User: The target is prefoldin subunit alpha from Candidatus Naiadarchaeales.

Target sequence: MAKEHKKSEKPHSEEEKFQRKYMEYNLYRNQMQGFSEELSTIAETARAMNTARETLENFDKLKENPDVLIPIGAQTFAHAKITDLKNVLVNVGANTILKKDVPKALETISNQLKELEEARTKIETNMKELAEKMEEMEPELEEYAAKLRGKEK

Starting minibinder: SDDDAEATYTFEFTVPAGDDSVDALAEAVARAARRRGLDLDSEDVYVALPMGSGPDAELNLMFPMLDDPDRVVKVRLRRVSPDRWRALAHVYRQ

Predicted starting complex, target first:
């Protein structure tokens, strides 16, 4: 018995179209997840940089060799003194740490925050475009899925 | 955590914006706290790092109590206007 000739053209064409669209949708979904992970990393990095910036901005409220509590993890603190309120060590990228005076360190942190904001904006734009493509595909995919389940309107 | 605090106090105080060193803030906190029965040692204050973290606190100070070595007071400070500050003080047994 000969199959797959002319008789099945329309069902095969529609099934192939659904499968291609479904694969494309899954690629977009995986890409969205990647962007979401990048945004989470950016937010964590920005929070850490803002914490450092705020601490440095308050150094001028401190007397020389101030008594401080430094966090060592698990809500545990060590008693310490800051012996140099004029200079700090700043990670400038690629695991490179440089000694900078406080105004220069603030400038470095400000520039890094600006770069993070630009990256965040680009990723959010890409996610918005991708979400719009996925939204356009969802009704078509659901309609085809309903036809395959045999629950036709 | 705040659930471990024996007592909690919230109060406001003033320090001129041009004279808001940690020492000046600590003295003002101690003065305001004294009106509430807390005798803080404003000369042995520790400043928690990082400073100014979070929307609810700009500075975190740790005060010993005068004449009570078994207690310590954590005070979270937030500026509410140029000369006015709000303190949230938690008393802990150590």
């Amino acid at each position: 018995m000969a199959k797959e000739h002319k008789k099945s053209e329309k069902p095969h064409s529609e099934e192939e179209k659904f499968q291609r669209k479904y694969m494309e949708y899954n690629l977009y979904r995986n890409q969205m997840q990647g962007f979401s992970e990048e945004l989470s990393t950016i937010a964590e990095t920005a929070r850490a940089m803002n914490t450092a910036r705020e601490t440095l901005e308050n150094f001028d409220k401190l007397k020389e060799n101030p008594d401080v509590l430094i966090p060592i993890g698990a809500q545990t603190f060590a008693h310490a003194k800051i012996t140099d309120l004029k200079n700090v060590l700043v990670n400038v990228g690629a695991n490179t740490i440089l000694k900078k005076d406080v105004p220069k360190a603030l400038e470095t942190i400000s520039n890094q925050l600006k770069e993070l904001e630009e990256a965040r904006t680009k990723i959010e734009t890409n996610m918005k475009e991708l979400a719009e493509k996925m939204e356009e595909m969802e009704p078509e995919l659901e309609e085809y899925a309903a036809k395959l389940r045999g629950k036709e309107k | 955590s705040d659930d471990d605090a024996e007592a909690t106090y919230t109060f406001e105080f003033t320090v001129p914006a041009g004279d808001d060193s940690v020492d000046a803030l600590a003295e003002a906190v101690a003065r305001a706290a004294r009106r509430r029965g807390l005798d803080l040692d404003s000369e042995d204050v520790y400043v928690a790092l990082p400073m100014g973290s979070g929307p609810d606190a700009e500075l975190n100070l740790m005060f010993p109590m005068l004449d009570d070595p078994d207690r310590v007071v954590k005070v979270r400070l937030r500026r509410v206007s140029p000369d006015r500050w709000r303190a949230l003080a938690h008393v802990y047994r150590q």

Reply: All structures and binding effects here come from computed models of the complex, not from measurements.

User: What happens with M51L and M62K in the binder?

Reply: Binder M51, in a loop, rests against target T55, N58 and L62 and hydrogen-bonds to T55 through its backbone, while M62, on strand 3, touches target L69. Predicted binding is reduced, so the starting design remains the parent. The candidate has no reliable placement on the target. Branching at 51 or a charge beside nonpolar L69 could be responsible.

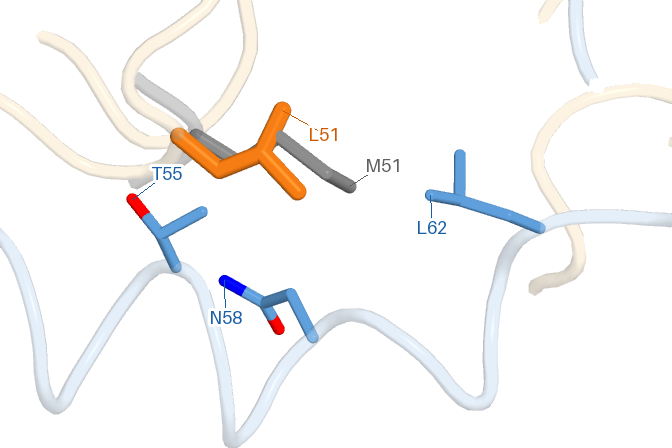
M51L near target T55, N58 and L62, with the old side chain gray, the new one orange and target residues blue. Each close-up shows one of several predicted models, with close polar atoms joined by dashes; a bond that most other predictions lack is treated as absent in the text.

User: What about Y46W with L49G?

Reply: Y46, on strand 2, lies against target D67, V68, L69 and H79, hydrogen-bonding to H79. Binder L49 touches target V68 and pairs its backbone with L69. The modelled interface deteriorates sharply, and no convincing arrangement emerges. Tryptophan may be too bulky, or glycine may cost packing and loosen the backbone.

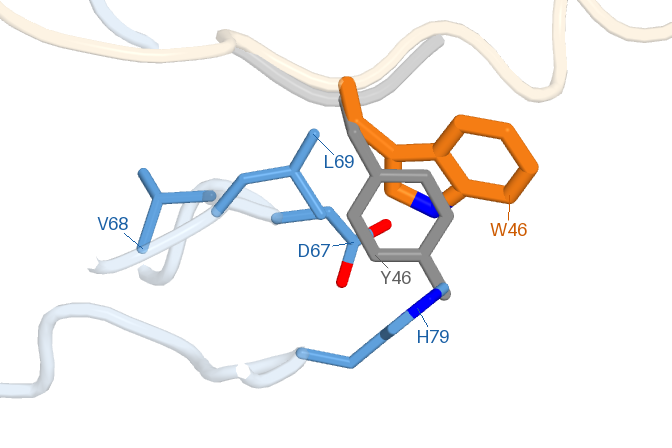
Y46W overlaid on the parent's pose, with target D67, V68, L69 and H79.

User: And D20N?

Reply: Loop residue D20 only grazes target K61. This candidate is a poorer predicted binder, and its position is uncertain. Asparagine has a similar shape but no charge, so attraction to the lysine may matter.

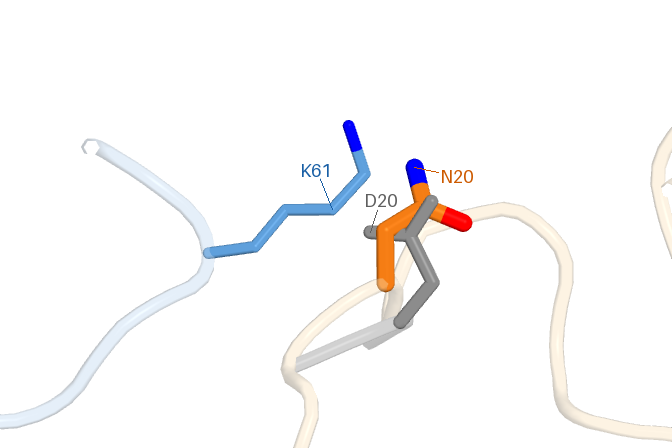
D20N beside target K61.

User: How do R34A and G52R fare together?

Reply: R34, on helix 1, has no consistent target contact, and loop residue G52 brushes target E54 and N58. The modelled interface improves, and both changes enter the parent. R52 forms a salt bridge with E54 and a backbone hydrogen bond to N58, while A34 still makes no steady contact. Binder Y46 loses its hydrogen bond to target H79, and binder V47 its packing against target L62. The new charge pair is a plausible cause of the gain, though R34A may contribute.

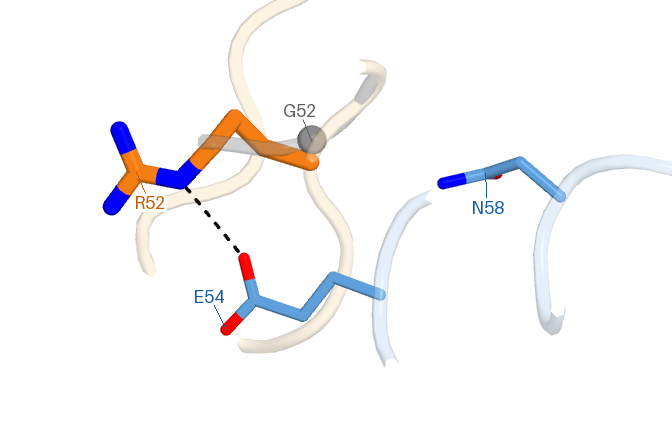
G52R with target E54 and N58.

User: What do D23E and M51N do?

Reply: D23, on helix 1, scarcely reaches target K63, while M51 now nestles among target T55, N58, F59 and L62. The pair is predicted to impair binding severely, with no dependable bound structure. Short, polar asparagine probably suits this partly nonpolar site badly, but its effect cannot be separated from that of D23E.

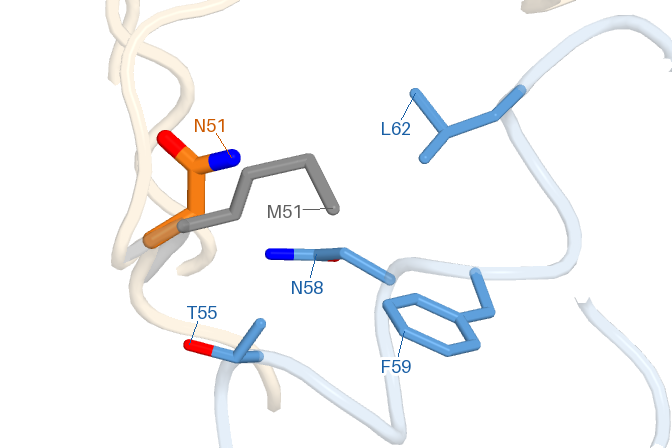
M51N among target T55, N58, F59 and L62.

User: And M51Q alone?

Reply: M51 starts with the same neighbors and its backbone bonding to target T55. Predicted binding is greatly reduced, and the binder finds no clear position. Glutamine is about as long as methionine, which suggests that the site needs nonpolar character as well as reach.

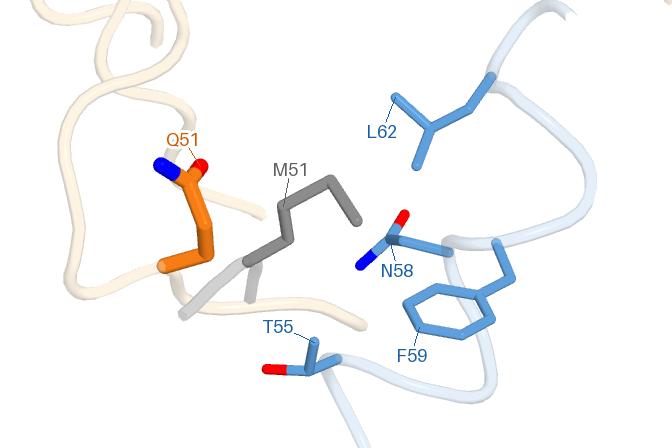
M51Q overlaid on the parent's pose, with target T55, N58, F59 and L62.

User: What does P50L do?

Reply: P50 sits in the loop against target T51. The change is predicted to destabilize the complex strongly, leaving no trustworthy contacts to inspect. Proline restricts the backbone, so it may hold the neighboring binder residues in a shape that fits the target.

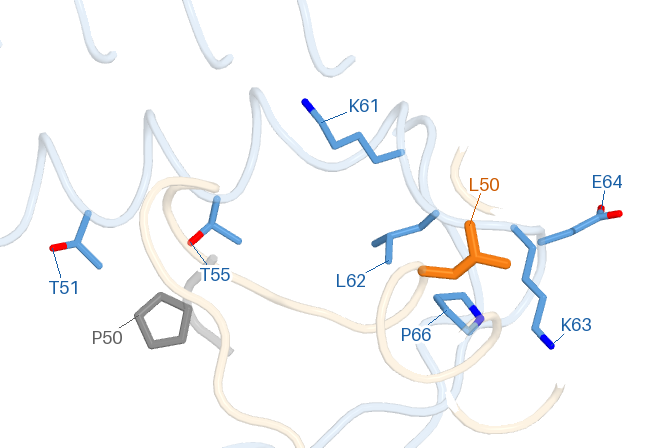
P50L overlaid on the parent's pose, with target residues including T51, T55 and L62.

User: How about M51F with S53A?

Reply: M51 fills its site by target T55 and L62, while loop residue S53 touches target E54 and hydrogen-bonds to E57. This is a much poorer predicted binder, with an unresolved binding mode. A rigid ring may fit badly at 51, and alanine lacks serine's hydrogen-bonding hydroxyl. Either could explain the loss.

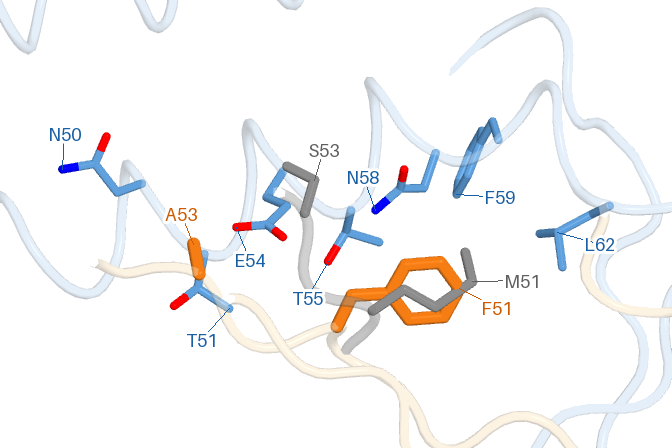
M51F and S53A with target residues including E54, T55, N58 and L62.

User: What about R52H?

Reply: R52 has the salt bridge to target E54 and the backbone bond to N58. The modelled interface deteriorates markedly, and the candidate cannot be placed reliably. Histidine is shorter and mostly neutral, so arginine's reach and charge probably matter here.

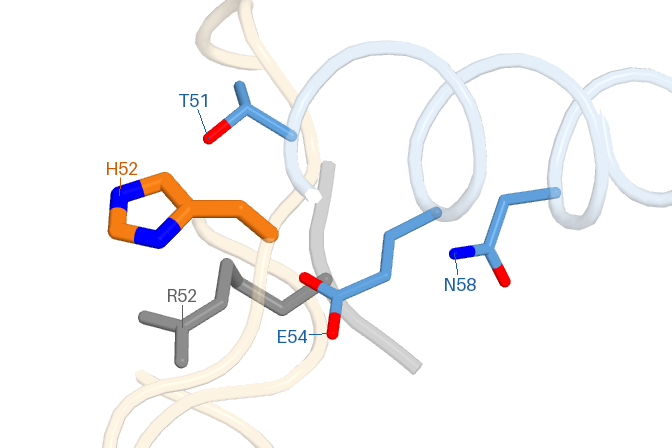
R52H near target T51, E54 and N58.

User: And V47F with R52S?

Reply: V47, on strand 2, pairs its backbone with target D67 and L69, and R52 engages target E54 and N58. Predicted binding is much reduced, with no well-defined complex. Serine cannot keep the salt bridge, and phenylalanine may crowd the paired strands, but their separate effects are unknown.

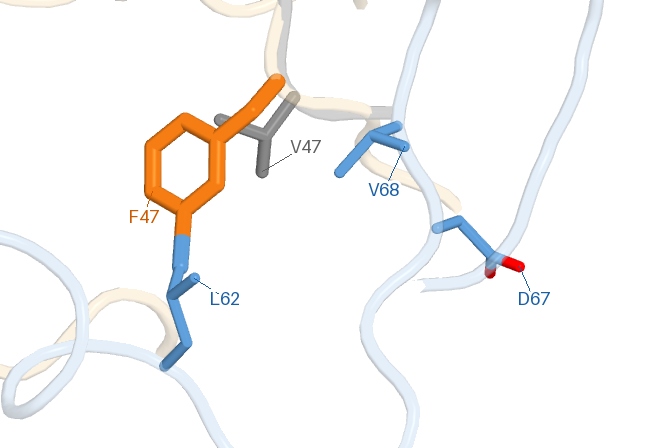
V47F with target L62, D67 and V68.

User: What happens with D20T?

Reply: D20 has only a glancing contact with target K61. The change is predicted to impair binding. T20 skims K61 in the same way, so the contacts do not explain the result. Like asparagine, though, threonine removes a negative charge near the lysine, a possible common cause.

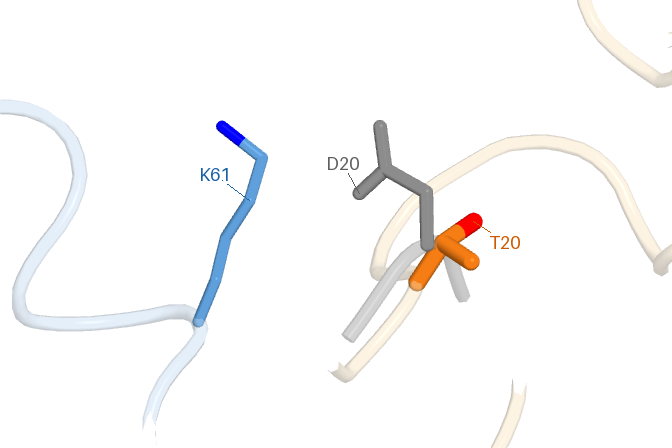
D20T beside target K61.

User: How does R79Y fare?

Reply: R79, on strand 4, puts its positive charge close to that of target K61. The candidate is a far poorer predicted binder and has no settled position. Removing a repulsion might be expected to help, so this contact offers no explanation. The arginine may instead support the binder's own fold.

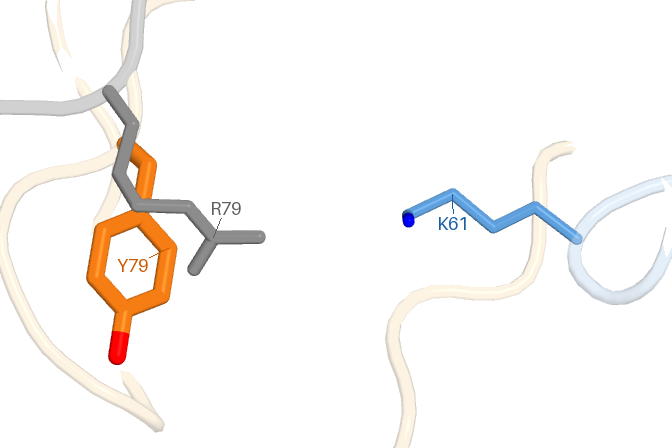
R79Y near target K61.

User: What about S21R?

Reply: Loop residue S21 lightly brushes target K61. Predicted binding is improved, and S21R joins R34A and G52R in the parent. R21 itself still hardly meets K61, but binder D20 now packs against that lysine, and binder V47 regains its contact with target L62. The benefit seems indirect, perhaps through a shift in the loop.

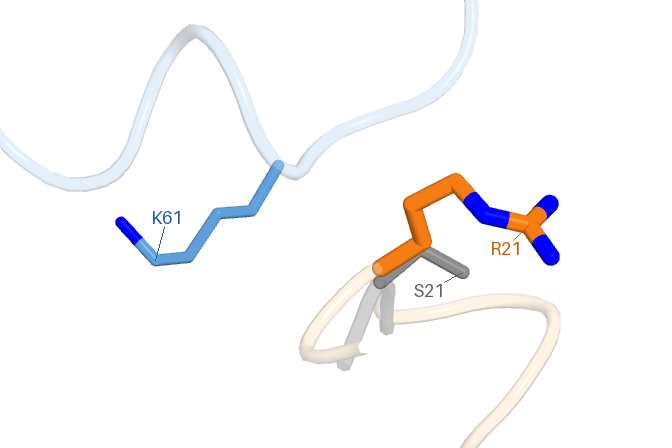
S21R beside target K61.

User: And A48Y?

Reply: A48, on strand 2, only just reaches target L69. The change is predicted to stabilize the complex and is carried into the parent. Y48 lies against target L69 and F77, probably covering nonpolar surface that alanine leaves open. Binder R52 gains packing and a hydrogen bond with target T51, and binder S53 a backbone hydrogen bond with target E54. Binder M62 gives up its contact with L69.

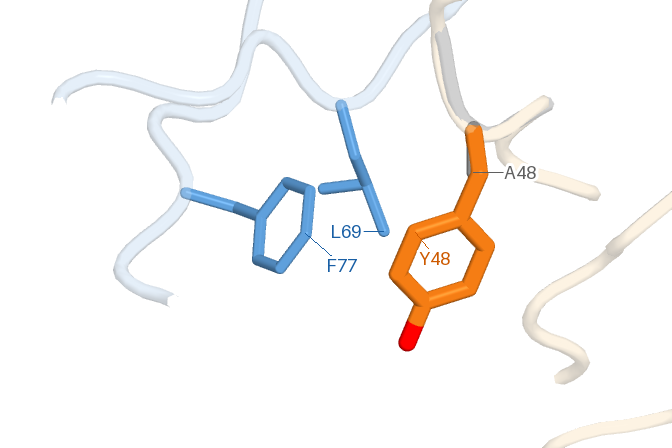
A48Y with target L69 and F77.

User: What does V22E do?

Reply: V22, on helix 1, rests on target K61 and L62 and bonds to K61 backbone to backbone. The modelled interface deteriorates greatly. E22 keeps that bond but loses the packing. Binder R52 stops packing against target T51 and S53 loses its backbone bond with target E54, though binder M62 returns to target L69. Even with a lysine nearby, position 22 appears to need a nonpolar side chain.

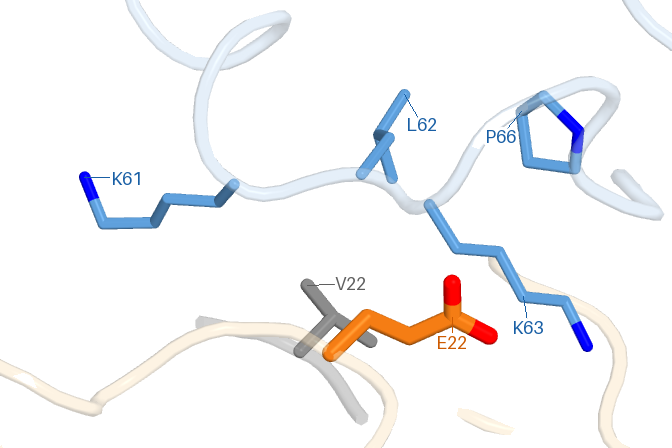
V22E with target K61, L62, K63 and P66.

User: How about V47F with S53M?

Reply: V47 touches target L62 and pairs with target D67 and L69, while binder S53 hydrogen-bonds with target E54, E57 and N58. Together the changes are predicted to impair binding heavily, and no credible placement remains. Methionine may disrupt the polar network, or the ring may crowd the strand. Neither change is tested alone.

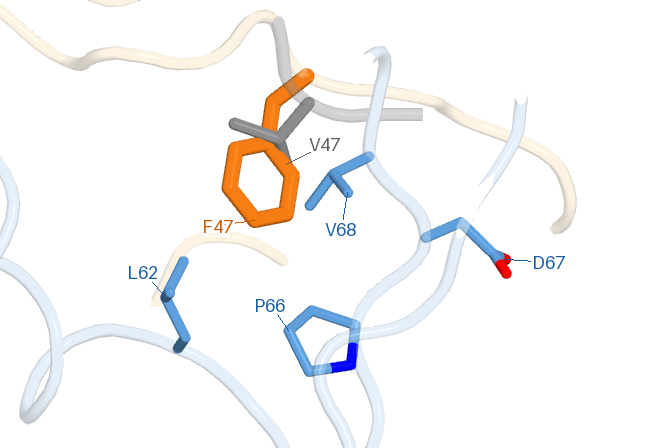
V47F near target L62, P66, D67 and V68.

User: And M51F by itself?

Reply: In this parent, M51 lies against target N58 and L62, with its backbone bonded to T55. Predicted binding is sharply reduced. F51 touches T55, N58 and L62 and still hydrogen-bonds to T55, but the backbone-to-backbone bond is gone. Binder R52 loses its hold on target T51, while binder M62 regains target L69. The ring probably displaces the loop, so being nonpolar seems insufficient here.

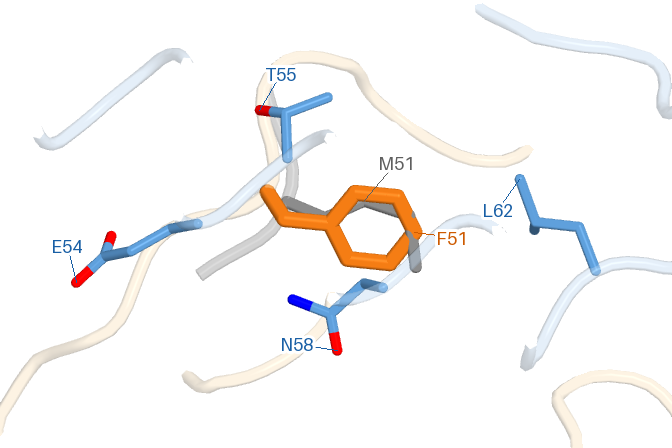
M51F with target E54, T55, N58 and L62.

User: Which design is best overall?

Reply: The one carrying S21R, R34A, A48Y and G52R. It is a far better predicted binder than the start, and its interface is modelled with confidence.

Final sequence: SDDDAEATYTFEFTVPAGDDRVDALAEAVARAAARRGLDLDSEDVYVYLPMRSGPDAELNLMFPMLDDPDRVVKVRLRRVSPDRWRALAHVYRQ

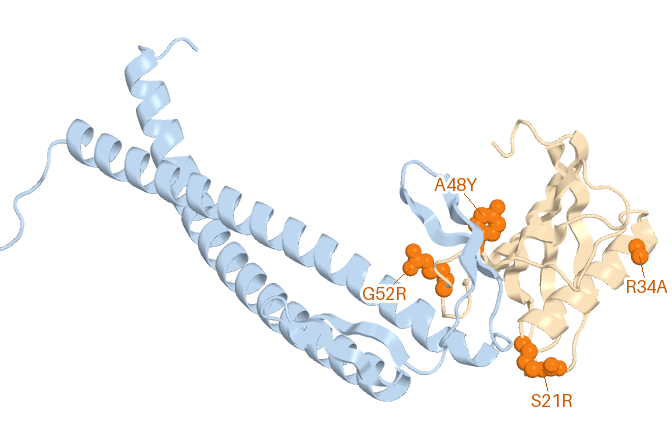
The whole final complex, with the target pale blue, the binder pale orange and side chains that differ from the start as orange spheres.

User: What does this target want from a binder?

Reply: The predictions favor a binder strand that pairs with target D67 and L69 through the backbones of V47 and L49. Aromatic side chains accompany it, with Y46 by target H79 and Y48 over target L69 and F77.

In the adjoining loop, they favor proline at 50 and a flexible, unbranched, nonpolar methionine at 51, by target T55, N58 and L62. A long, positive arginine at 52 complements target E54, and a small, polar serine at 53 bonds to target E57 and N58. Around target K61 and L62, they favor nonpolar V22 and acidic D20, which forms a salt bridge with K61 in the final model. Arginine is preferred at binder positions 21 and 79, although its direct contacts do not show why.

The models argue against polar or aromatic replacements at 51, a charge at 22, and giving up P50 or the charges at 20, 52 and 79. Larger side chains at 46 and 47, glycine at 49, leucine at 51, replacements at 53 and lysine at 62 also look unfavorable, but that evidence comes only from paired changes.